Student: A methionine on one helix of the target, bacterial adenosylcobinamide kinase, sits where the nanobody's CDR1 and CDR2 loops meet. What happens as the side chains around it, and across the rest of the site, change?

The target is: MIIFVTGGARSGKSDFAQDLAEQKKGKRLFVATAQAFDREMEVRIQKHREKRGDRWDTLEEPIALGNALRSVGDAYETVLIDCFTLWMSNLLMSFPEQSERRGEIIDDFFSSIDDFRGTLIVTSNEVGQGIVPDNKLARIYRDQLGFLNQRMAKRSDQVYVLFSGIPVTIKG

The starting nanobody is: EVQLVESGGGLVQAGGSLRLSCAASGSISIYDILGWYRQAPGKQRVVVASIYGRNITDYSNSVKGRFTISRDNAKNTVYLQMNSLKPEDTAVYYCWLFKFGLGDYWGQGTQVTVSS

Structure prediction before any mutation:
């Protein structure tokens, strides 16, 4: 089962995705793509980990999501990846001039989904509805995340969009 | 809400240098895109320089090699070092912050005037 959860900032998508996972029985893995590059992010990552408590295991993987998903094997009934938004940011920061290499890492992740037998839930931000600034770096990010989101939605069995904490099913 | 306040503008002769600073009221993350735009009288606001992460930069062709954007996340500040200034660099310079998922924020602007 592949579930994709989208929405804007403060839409409730992370809480909704976690609630979906907590309705499933068995072991749960939270895959965090955020990197602790600064103290504010480090504190936020730790607070989120503490809030989840012992109901979840946590794996921090900012880049190689395909490797991460393969490494879980049959150990987890449910895996939640939070989020594609920061994953795309990490790829662009790590490989800014290497679009082919970013593509290979993304392709590898989608290949890993084919072998996963549990429930996979992925969160991301919805893009493309607001005024786009005339800025090359922002446009590259929006376009890359937009393409990634489209690919994930096509591969998913269910897709939700969150508006003000209210989920709308748009696929499945 | 993030507020951006520019400083360091002023009057300078051609060939001179200025350093603009932009202080943010909230935290600046390595995941944010920061930039400088400028607006000459009667013209549209255009990008001058952008920075993403620690060192991913982009410059307009008119300022490459003369201007340098940098950031200090511990101070919530972004800088524009402007060297070899020309009269055509005369504009109001705006600080810009793009936060993924939230959108963008603009400063009020600081005037830079380059005399020949």
């Amino acid at each position: 089962m592949i579930i994709f959860v989208t929405g804007g900032a403060r839409s409730g998508k992370s809480d909704f995705a976690q609630d979906l996972a907590e309705q499933k029985k068995g072991k749960r893995l939270f895959v965090a793509t955020a990197q602790a590059f600064d103290r504010e992010m480090e504190v936020r990552i730790q607070k989120h980990r503490e809030k989840r408590g012992d109901r979840w295991d946590t794996l921090e993987e900012p880049i190689a999501l395909g490797n991460a998903l393969r490494s879980v094997g049959d150990a987890y009934e449910t895996v939640l990846i939070d989020c594609f938004t920061l994953w795309m940011s990490n790829l662009l920061m790590s490989f800014p001039e290497q679009s082919e290499r970013r593509g290979e890492i993304i392709d590898d992740f989608f290949s890993s989904i084919d072998d996963f037998r549990g429930t996979l839930i992925v969160t991301s931000n919805e893009v493309g509805q607001g005024i786009v600034p005339d800025n090359k770096l922002a446009r590259i990010y929006r376009d890359q995340l937009g393409f990634l989101n489209q690919r994930m939605a096509k591969r998913s069995d269910q897709v939700y969009v969150l508006f003000s904490g209210i989920p709308v099913t748009i696929k499945g | 809400e993030v507020q951006l306040v520019e400083s360091g503008g002023g009057l300078v002769q051609a060939g001179g240098s200025l350093r603009l600073s932009c202080a943010a009221s909230g935290s600046i993350s390595i995941y944010d895109i920061l930039g400088w735009y400028r607006q000459a009288p009667g013209k549209q606001r255009v990008v001058v320089a952008s920075i993403y992460g620690r060192n991913i930069t982009d410059y307009s062709n008119s300022v490459k090699g003369r201007f340098t954007i940098s950031r200090d996340n511990a101070k919530n500040t972004v800088y524009l070092q402007m060297n070899s200034l020309k009269p055509e660099d005369t504009a109001v310079y705006y600080c810009w912050l793009f936060k993924f998922g939230l959108g963008d924020y603009w400063g009020q602007g600081t005037q830079v005037t380059v005399s020949s």

Tutor: Every structure and outcome here comes from computation, with no laboratory measurement behind it. Numbering runs sequentially along each chain, not by an antibody scheme. Swaps are always in the binder, and each candidate is compared with the incumbent, the best design so far.

Student: Take Ile30Phe/Gly53Glu. Ile30 in CDR1 rests on the target's Phe37, and Gly53 in CDR2 grazes that methionine, Met93.

Tutor: The pair is predicted to destabilize the complex severely. No reliable binding arrangement emerges, so contacts cannot say which swap is responsible.

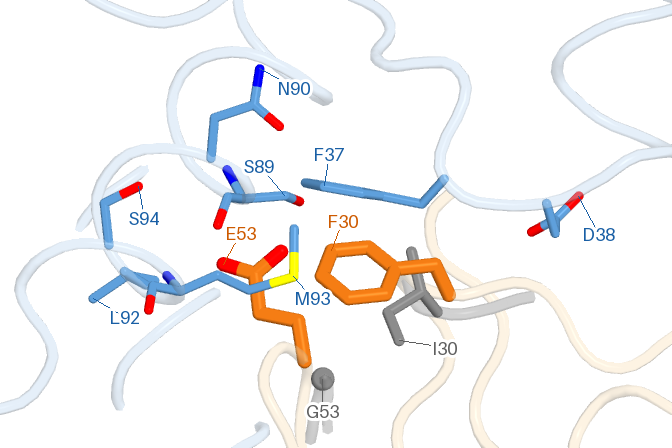
Ile30Phe/Gly53Glu laid onto the earlier pose, with old side chains gray, new ones orange, and target residues including Phe37 and Met93 blue. Only one of the repeated predictions is pictured each time, with dashes for its possible hydrogen bonds; a bond that most other predictions lack is treated as absent in the text.

Student: What about Tyr31Met/Ser50Thr? Tyr31 in CDR1 lies among target Met41, Leu86, Ser89 and Met93, hydrogen-bonding to Asn90 and the Gln35 backbone. Ser50 in CDR2 bonds to target Asn135 and touches Leu137.

Tutor: This is expected to hurt badly, again with no trustworthy pose. Methionine lacks tyrosine's ring and hydroxyl, which may matter, but the swaps cannot be separated.

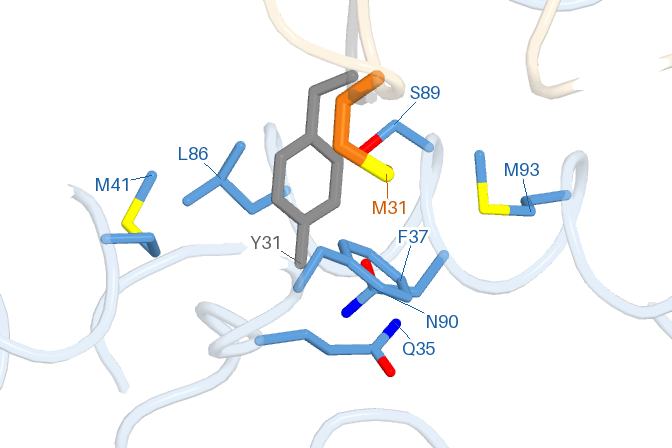
Tyr31Met with target Gln35, Leu86, Asn90 and Met93.

Student: And Phe100Val, in CDR3, where the ring leans on target Tyr141?

Tutor: It is predicted to stabilize the complex and becomes the incumbent. Valine still reaches Tyr141, suggesting that a smaller aliphatic group fits here more comfortably.

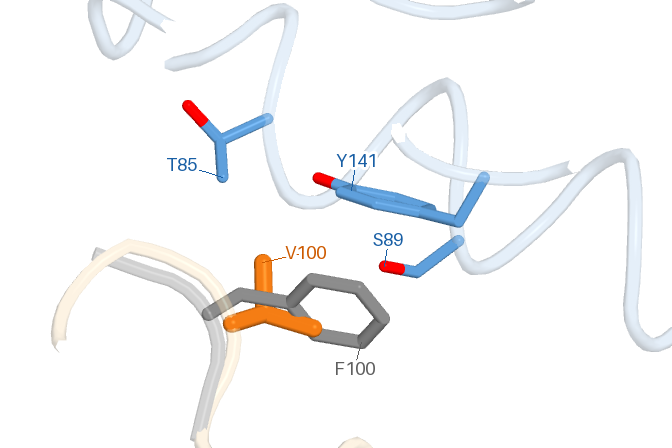
Phe100Val with target Thr85, Ser89 and Tyr141.

Student: Next is Ser29Arg/Ile30Met/Gly101Tyr. Ser29 skims target Asp38, Ile30 touches Phe37 and Met93, and Gly101 in CDR3 brushes Ala9 and Asn125.

Tutor: This candidate is expected to be a weaker binder. Arg29 forms a salt bridge with target Glu40 but approaches the positive Arg44. Met30 keeps the same partners, and Tyr101 meets target Ala9, Thr85 and Asn125. The binder's Tyr31 loses its hydrogen bonds, which may outweigh the gains.

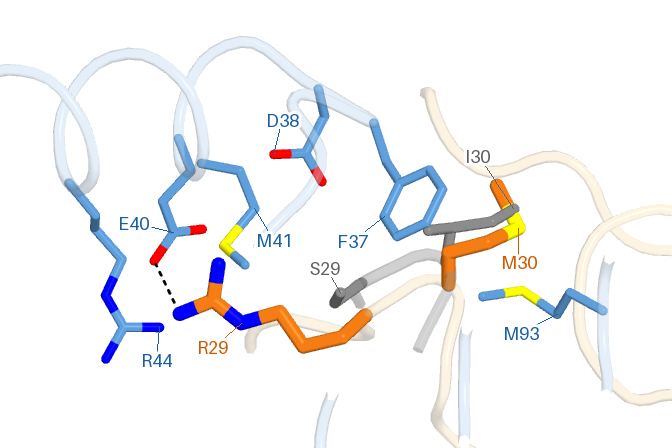
Ser29Arg/Ile30Met with target Phe37, Glu40, Arg44 and Met93.

Student: What does Tyr31Arg do alone, replacing the ring that bonds to target Gln35 and Asn90?

Tutor: Predicted binding is about the same, so the incumbent stays. Arginine bonds to target Ser89, Asn90 and the Leu86 backbone, and pairs with Asp38. Its long stem and polar tip seem to substitute for tyrosine.

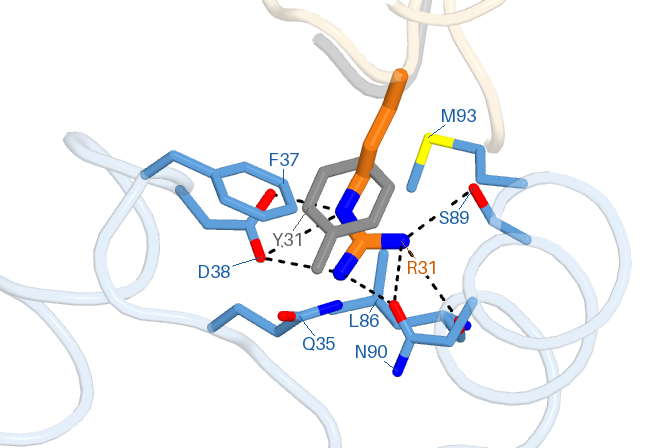
Tyr31Arg with target Asp38, Leu86, Ser89 and Asn90.

Student: And Ile33Leu, where CDR1 sits against target Leu137 and Ala138?

Tutor: That is expected to hurt. Leucine keeps both partners, but the binder's Phe98 loses target Ala138. Moving the side chain's branch point may disturb neighboring packing.

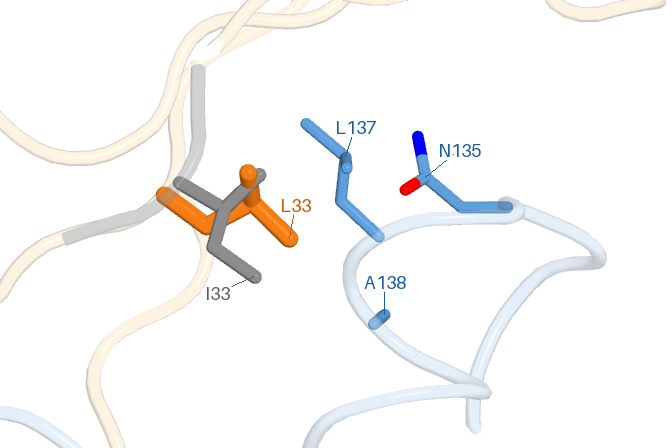
Ile33Leu with target Asn135, Leu137 and Ala138.

Student: How about Tyr31Phe/Tyr52Leu? Tyr31 bonds to target Gln35 and Asn90, while Tyr52 in CDR2 bonds to Ser89 and covers Leu92 and Met93.

Tutor: Together they are predicted to destabilize the complex. Phe31 keeps the packing without the hydrogen bonds, and Leu52 retains only target Met93. Either loss could contribute.

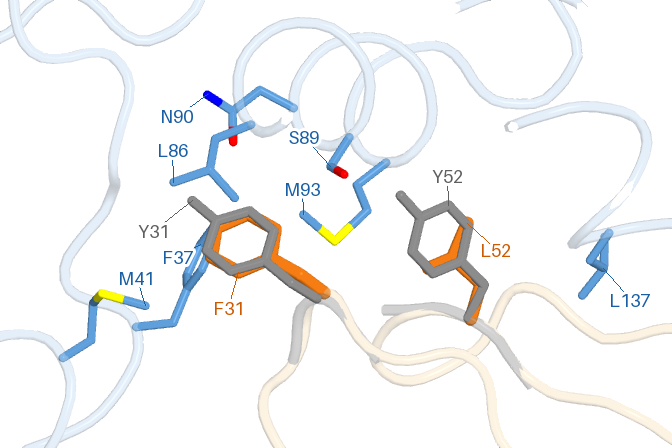
Tyr31Phe/Tyr52Leu with target Leu86, Ser89, Asn90 and Met93.

Student: Then Tyr52Phe/Gly101Asp/Gly103Glu? Tyr52 has that bond to target Ser89, Gly101 only brushes Ala9 and Asn125, and Gly103 has no steady partner.

Tutor: This is expected to be a stronger binder, and all three swaps carry forward. Phe52 still covers target Ser89, Leu92 and Met93, so the hydroxyl looks dispensable. Asp101 rests on target Ala9, which Glu103 grazes. The binder's Val100 shifts from target Tyr141 to Leu86, and its Leu102 gains Val127. CDR3 may be better seated, but no single swap can take the credit.

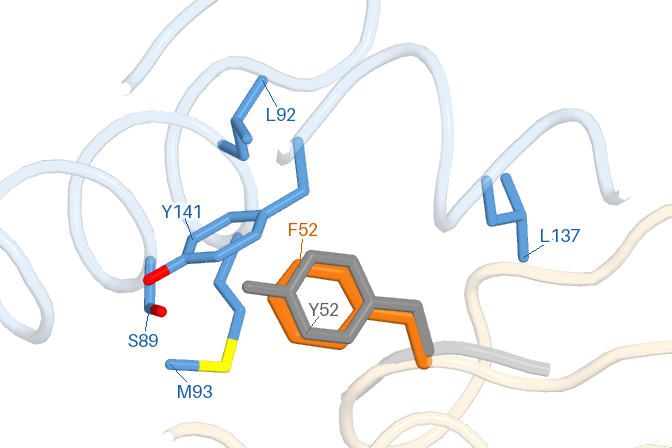
Tyr52Phe with target Ser89, Leu92 and Met93.

Student: What of Tyr31Phe/Asp58Tyr? Tyr31 still bonds to target Gln35 and Asn90, and Asp58 in CDR2 lies against Lys136 and Leu137.

Tutor: A much weaker binder is expected. Both positions keep most of their packing, but Phe31 lacks the hydrogen bonds and Tyr58 removes a negative charge beside target Lys136. These polar losses may add up.

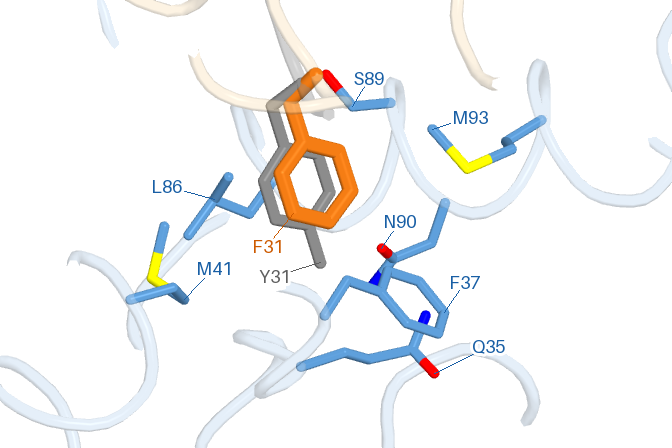
Tyr31Phe with target Gln35, Leu86, Asn90 and Met93.

Student: And Ile30Phe/Arg54Lys? Ile30 touches target Phe37 and Met93, while Arg54 in CDR2 makes no lasting contact.

Tutor: Predicted stability hardly moves, and neither swap is kept. Phe30 touches only target Phe37, and Lys54 stays free. That tolerance casts suspicion on Gly53Glu in the first candidate.

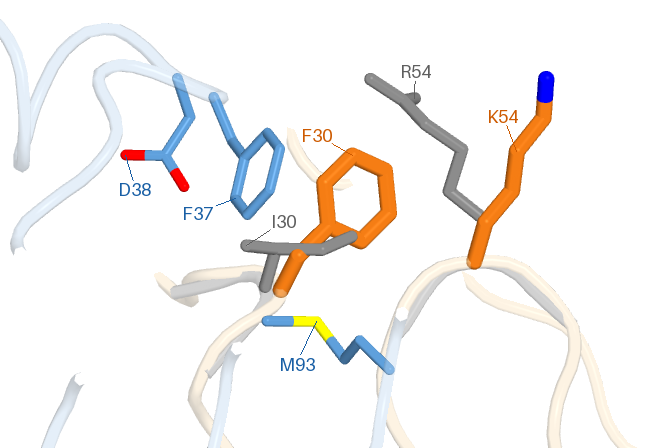
Ile30Phe/Arg54Lys with target Phe37, Asp38 and Met93.

Student: Consider Gly53Tyr/Val100Ile, with Gly53 just reaching target Met93 and Val100 resting on Leu86.

Tutor: It is expected neither to help nor to hurt, so the incumbent remains. Tyr53 meets target Phe37 and Met93, and Ile100 moves to Thr85 and Tyr141. These new contacts bring no evident net benefit.

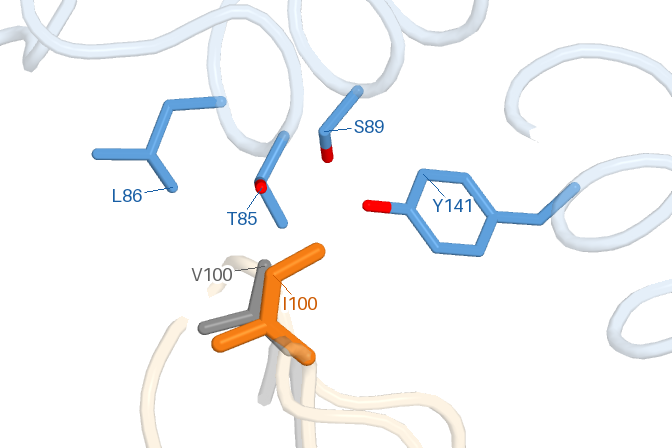
Val100Ile with target Thr85, Leu86 and Tyr141.

Student: What about Phe52Leu/Phe98Leu? Phe52 covers target Ser89, Leu92 and Met93, and Phe98 in CDR3 touches Val132 and Ala138.

Tutor: The prediction is roughly level, and both rings stay. Leu52 keeps only target Met93, Leu98 keeps only Ala138, and hydrogen bonds to Asp134 and Asn135 are lost elsewhere. The contacts don't explain why this costs so little.

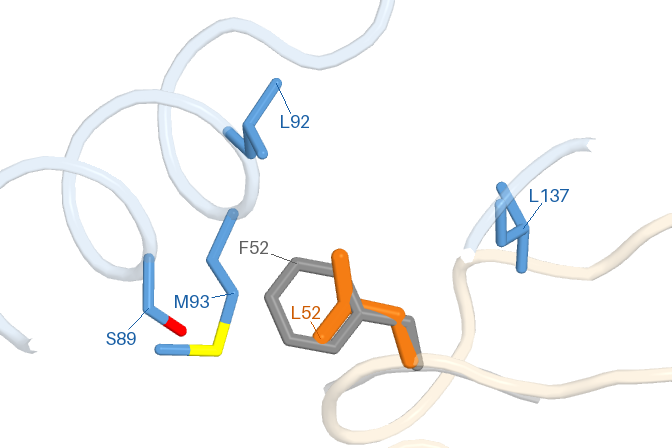
Phe52Leu with target Ser89, Leu92 and Met93.

Student: And Gly53Ile alone, at the edge of target Met93?

Tutor: It is predicted to destabilize the complex greatly. Ile53 contacts Met93, while the binder's Tyr31 and Phe52 both lose it. Since tyrosine is tolerated here, the trouble may be branching close to the backbone more than size.

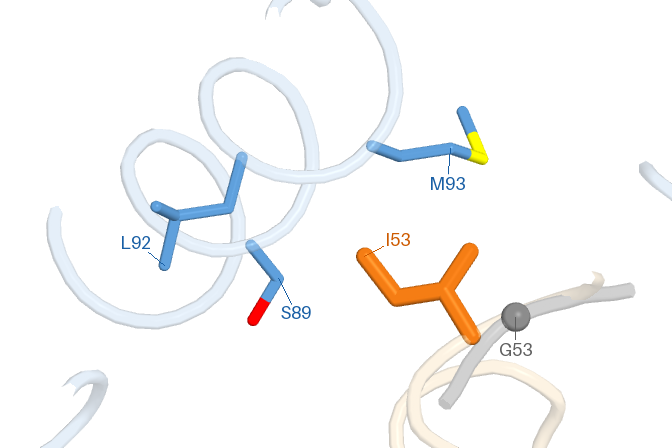
Gly53Ile with target Ser89, Leu92 and Met93.

Student: Next is Ile33Arg/Trp96Asn/Val100Phe. Ile33 touches target Leu137 and Ala138, Trp96 in CDR3 touches Asn135 and Ala138, and Val100 touches Leu86.

Tutor: The combination is expected to hurt. Arg33 turns to target Tyr141, Asn96 to Pro133, and Phe100 reaches Met41, Arg44 and Leu86. The binder's Ser50 also loses its bond to target Asn135. Uncovering the hydrophobic Leu137 and Ala138 is a plausible cause.

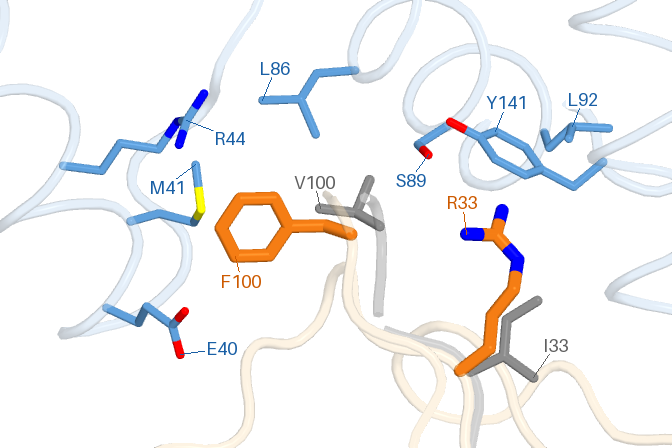
Ile33Arg/Val100Phe with target Met41, Arg44, Leu86 and Tyr141.

Student: How does Ser27Lys/Tyr31Phe/Phe98Trp fare? Ser27 in CDR1 touches target Glu40, Tyr31 bonds to Gln35 and Asn90, and Phe98 meets Val132 and Ala138.

Tutor: It is expected to be a weaker binder, although Lys27 forms a salt bridge with target Glu40 and Trp98 spans Pro133, Ala138 and Tyr141. Each candidate with Phe31 falls behind, which implicates its missing hydrogen bonds, though that swap never appears alone.

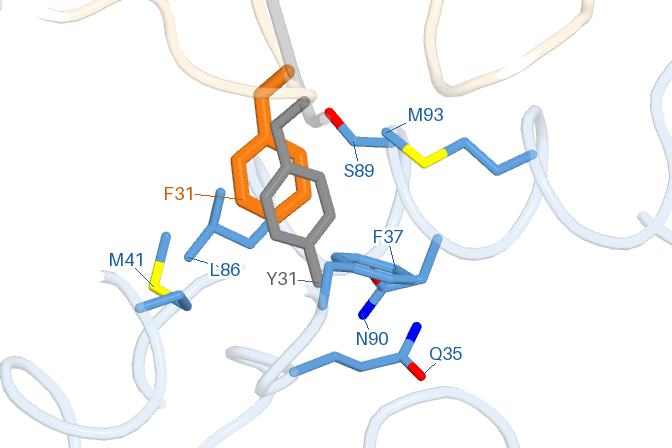
Tyr31Phe with target Gln35, Phe37, Ser89 and Asn90.

Student: And Phe52Tyr/Val100Ile/Leu102Phe? Phe52 covers target Ser89, Leu92 and Met93, Val100 meets Leu86, and Leu102 in CDR3 lies on Val127 and Tyr141.

Tutor: No real change is predicted, and the incumbent holds. Tyr52 regains its bond to target Ser89, Ile100 adds Thr85 and Tyr141, and Phe102 extends to Asn125, Arg142 and Leu145. The existing side chains apparently cover enough already.

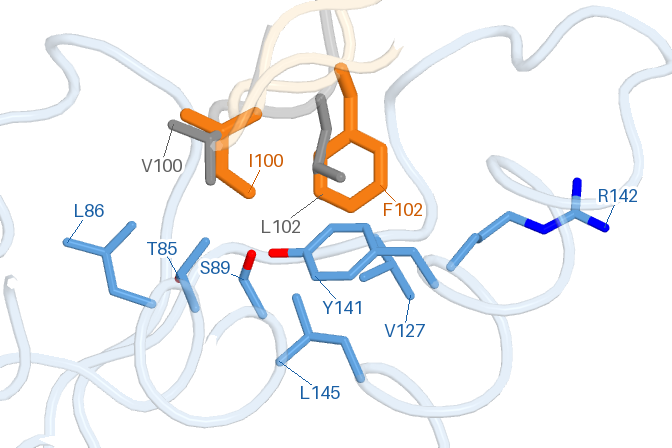
Val100Ile/Leu102Phe with target Thr85, Val127, Tyr141 and Arg142.

Student: What about Tyr31Arg/Val100Leu? Tyr31 bonds to target Gln35 and Asn90, and both old residues touch Leu86.

Tutor: The pair is predicted to stabilize the complex and becomes the incumbent. Arg31 lies along target Phe37, Leu86 and Met93, bonding to Ser89, Asn90 and the Leu86 backbone. Leu100 meets target Thr85, Ser89 and Tyr141, and its backbone bonds to Tyr141. Arginine alone is neutral in an earlier incumbent, so leucine or the pairing may supply the gain.

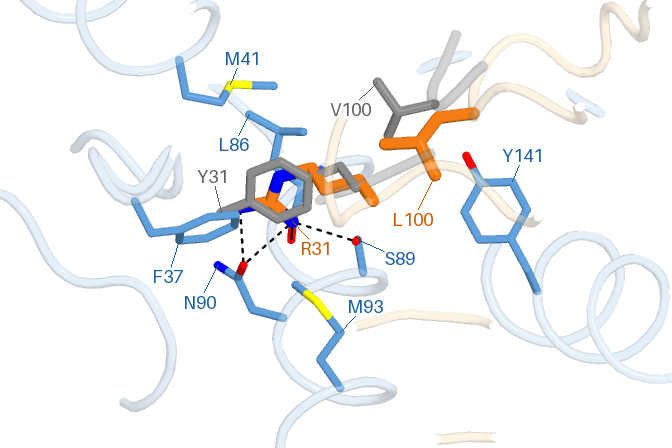
Tyr31Arg/Val100Leu with target Leu86, Ser89, Asn90 and Tyr141.

Student: Which design comes out best overall?

Tutor: That one, which carries Tyr31Arg/Tyr52Phe/Phe100Leu/Gly101Asp/Gly103Glu relative to the start. It is expected to be a much stronger binder than the starting nanobody, and its interface is modelled with confidence.

Its sequence is: EVQLVESGGGLVQAGGSLRLSCAASGSISIRDILGWYRQAPGKQRVVVASIFGRNITDYSNSVKGRFTISRDNAKNTVYLQMNSLKPEDTAVYYCWLFKLDLEDYWGQGTQVTVSS

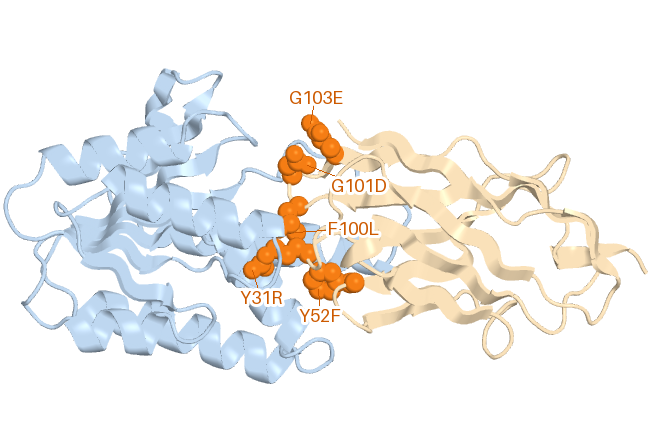
The whole final complex, with the target pale blue, the binder pale orange, and side chains that differ from the start as orange spheres.

Student: So what does this target want from a binder?

Tutor: The predictions favor a side chain at binder position 31 that both packs and hydrogen-bonds beside target Leu86, Ser89 and Asn90, as arginine and tyrosine do. Hydrophobic residues at binder 52 and 56 cover target Met93. Binder 100 suits an aliphatic residue near target Tyr141, with leucine in the best design, followed by Asp101 on target Ala9 and Leu102 on target Val127.

Around target Asn135, Leu137 and Ala138, the predictions favor keeping the binder's Ile33, Ser50 and Trp96, a hydrophobic residue at 98, and Asp58 beside target Lys136. They disfavor isoleucine at binder 53, leucine at 33 and phenylalanine at 100. Less certainly, because those swaps come in combinations, they also argue against glutamate at 53 and against phenylalanine or methionine at 31.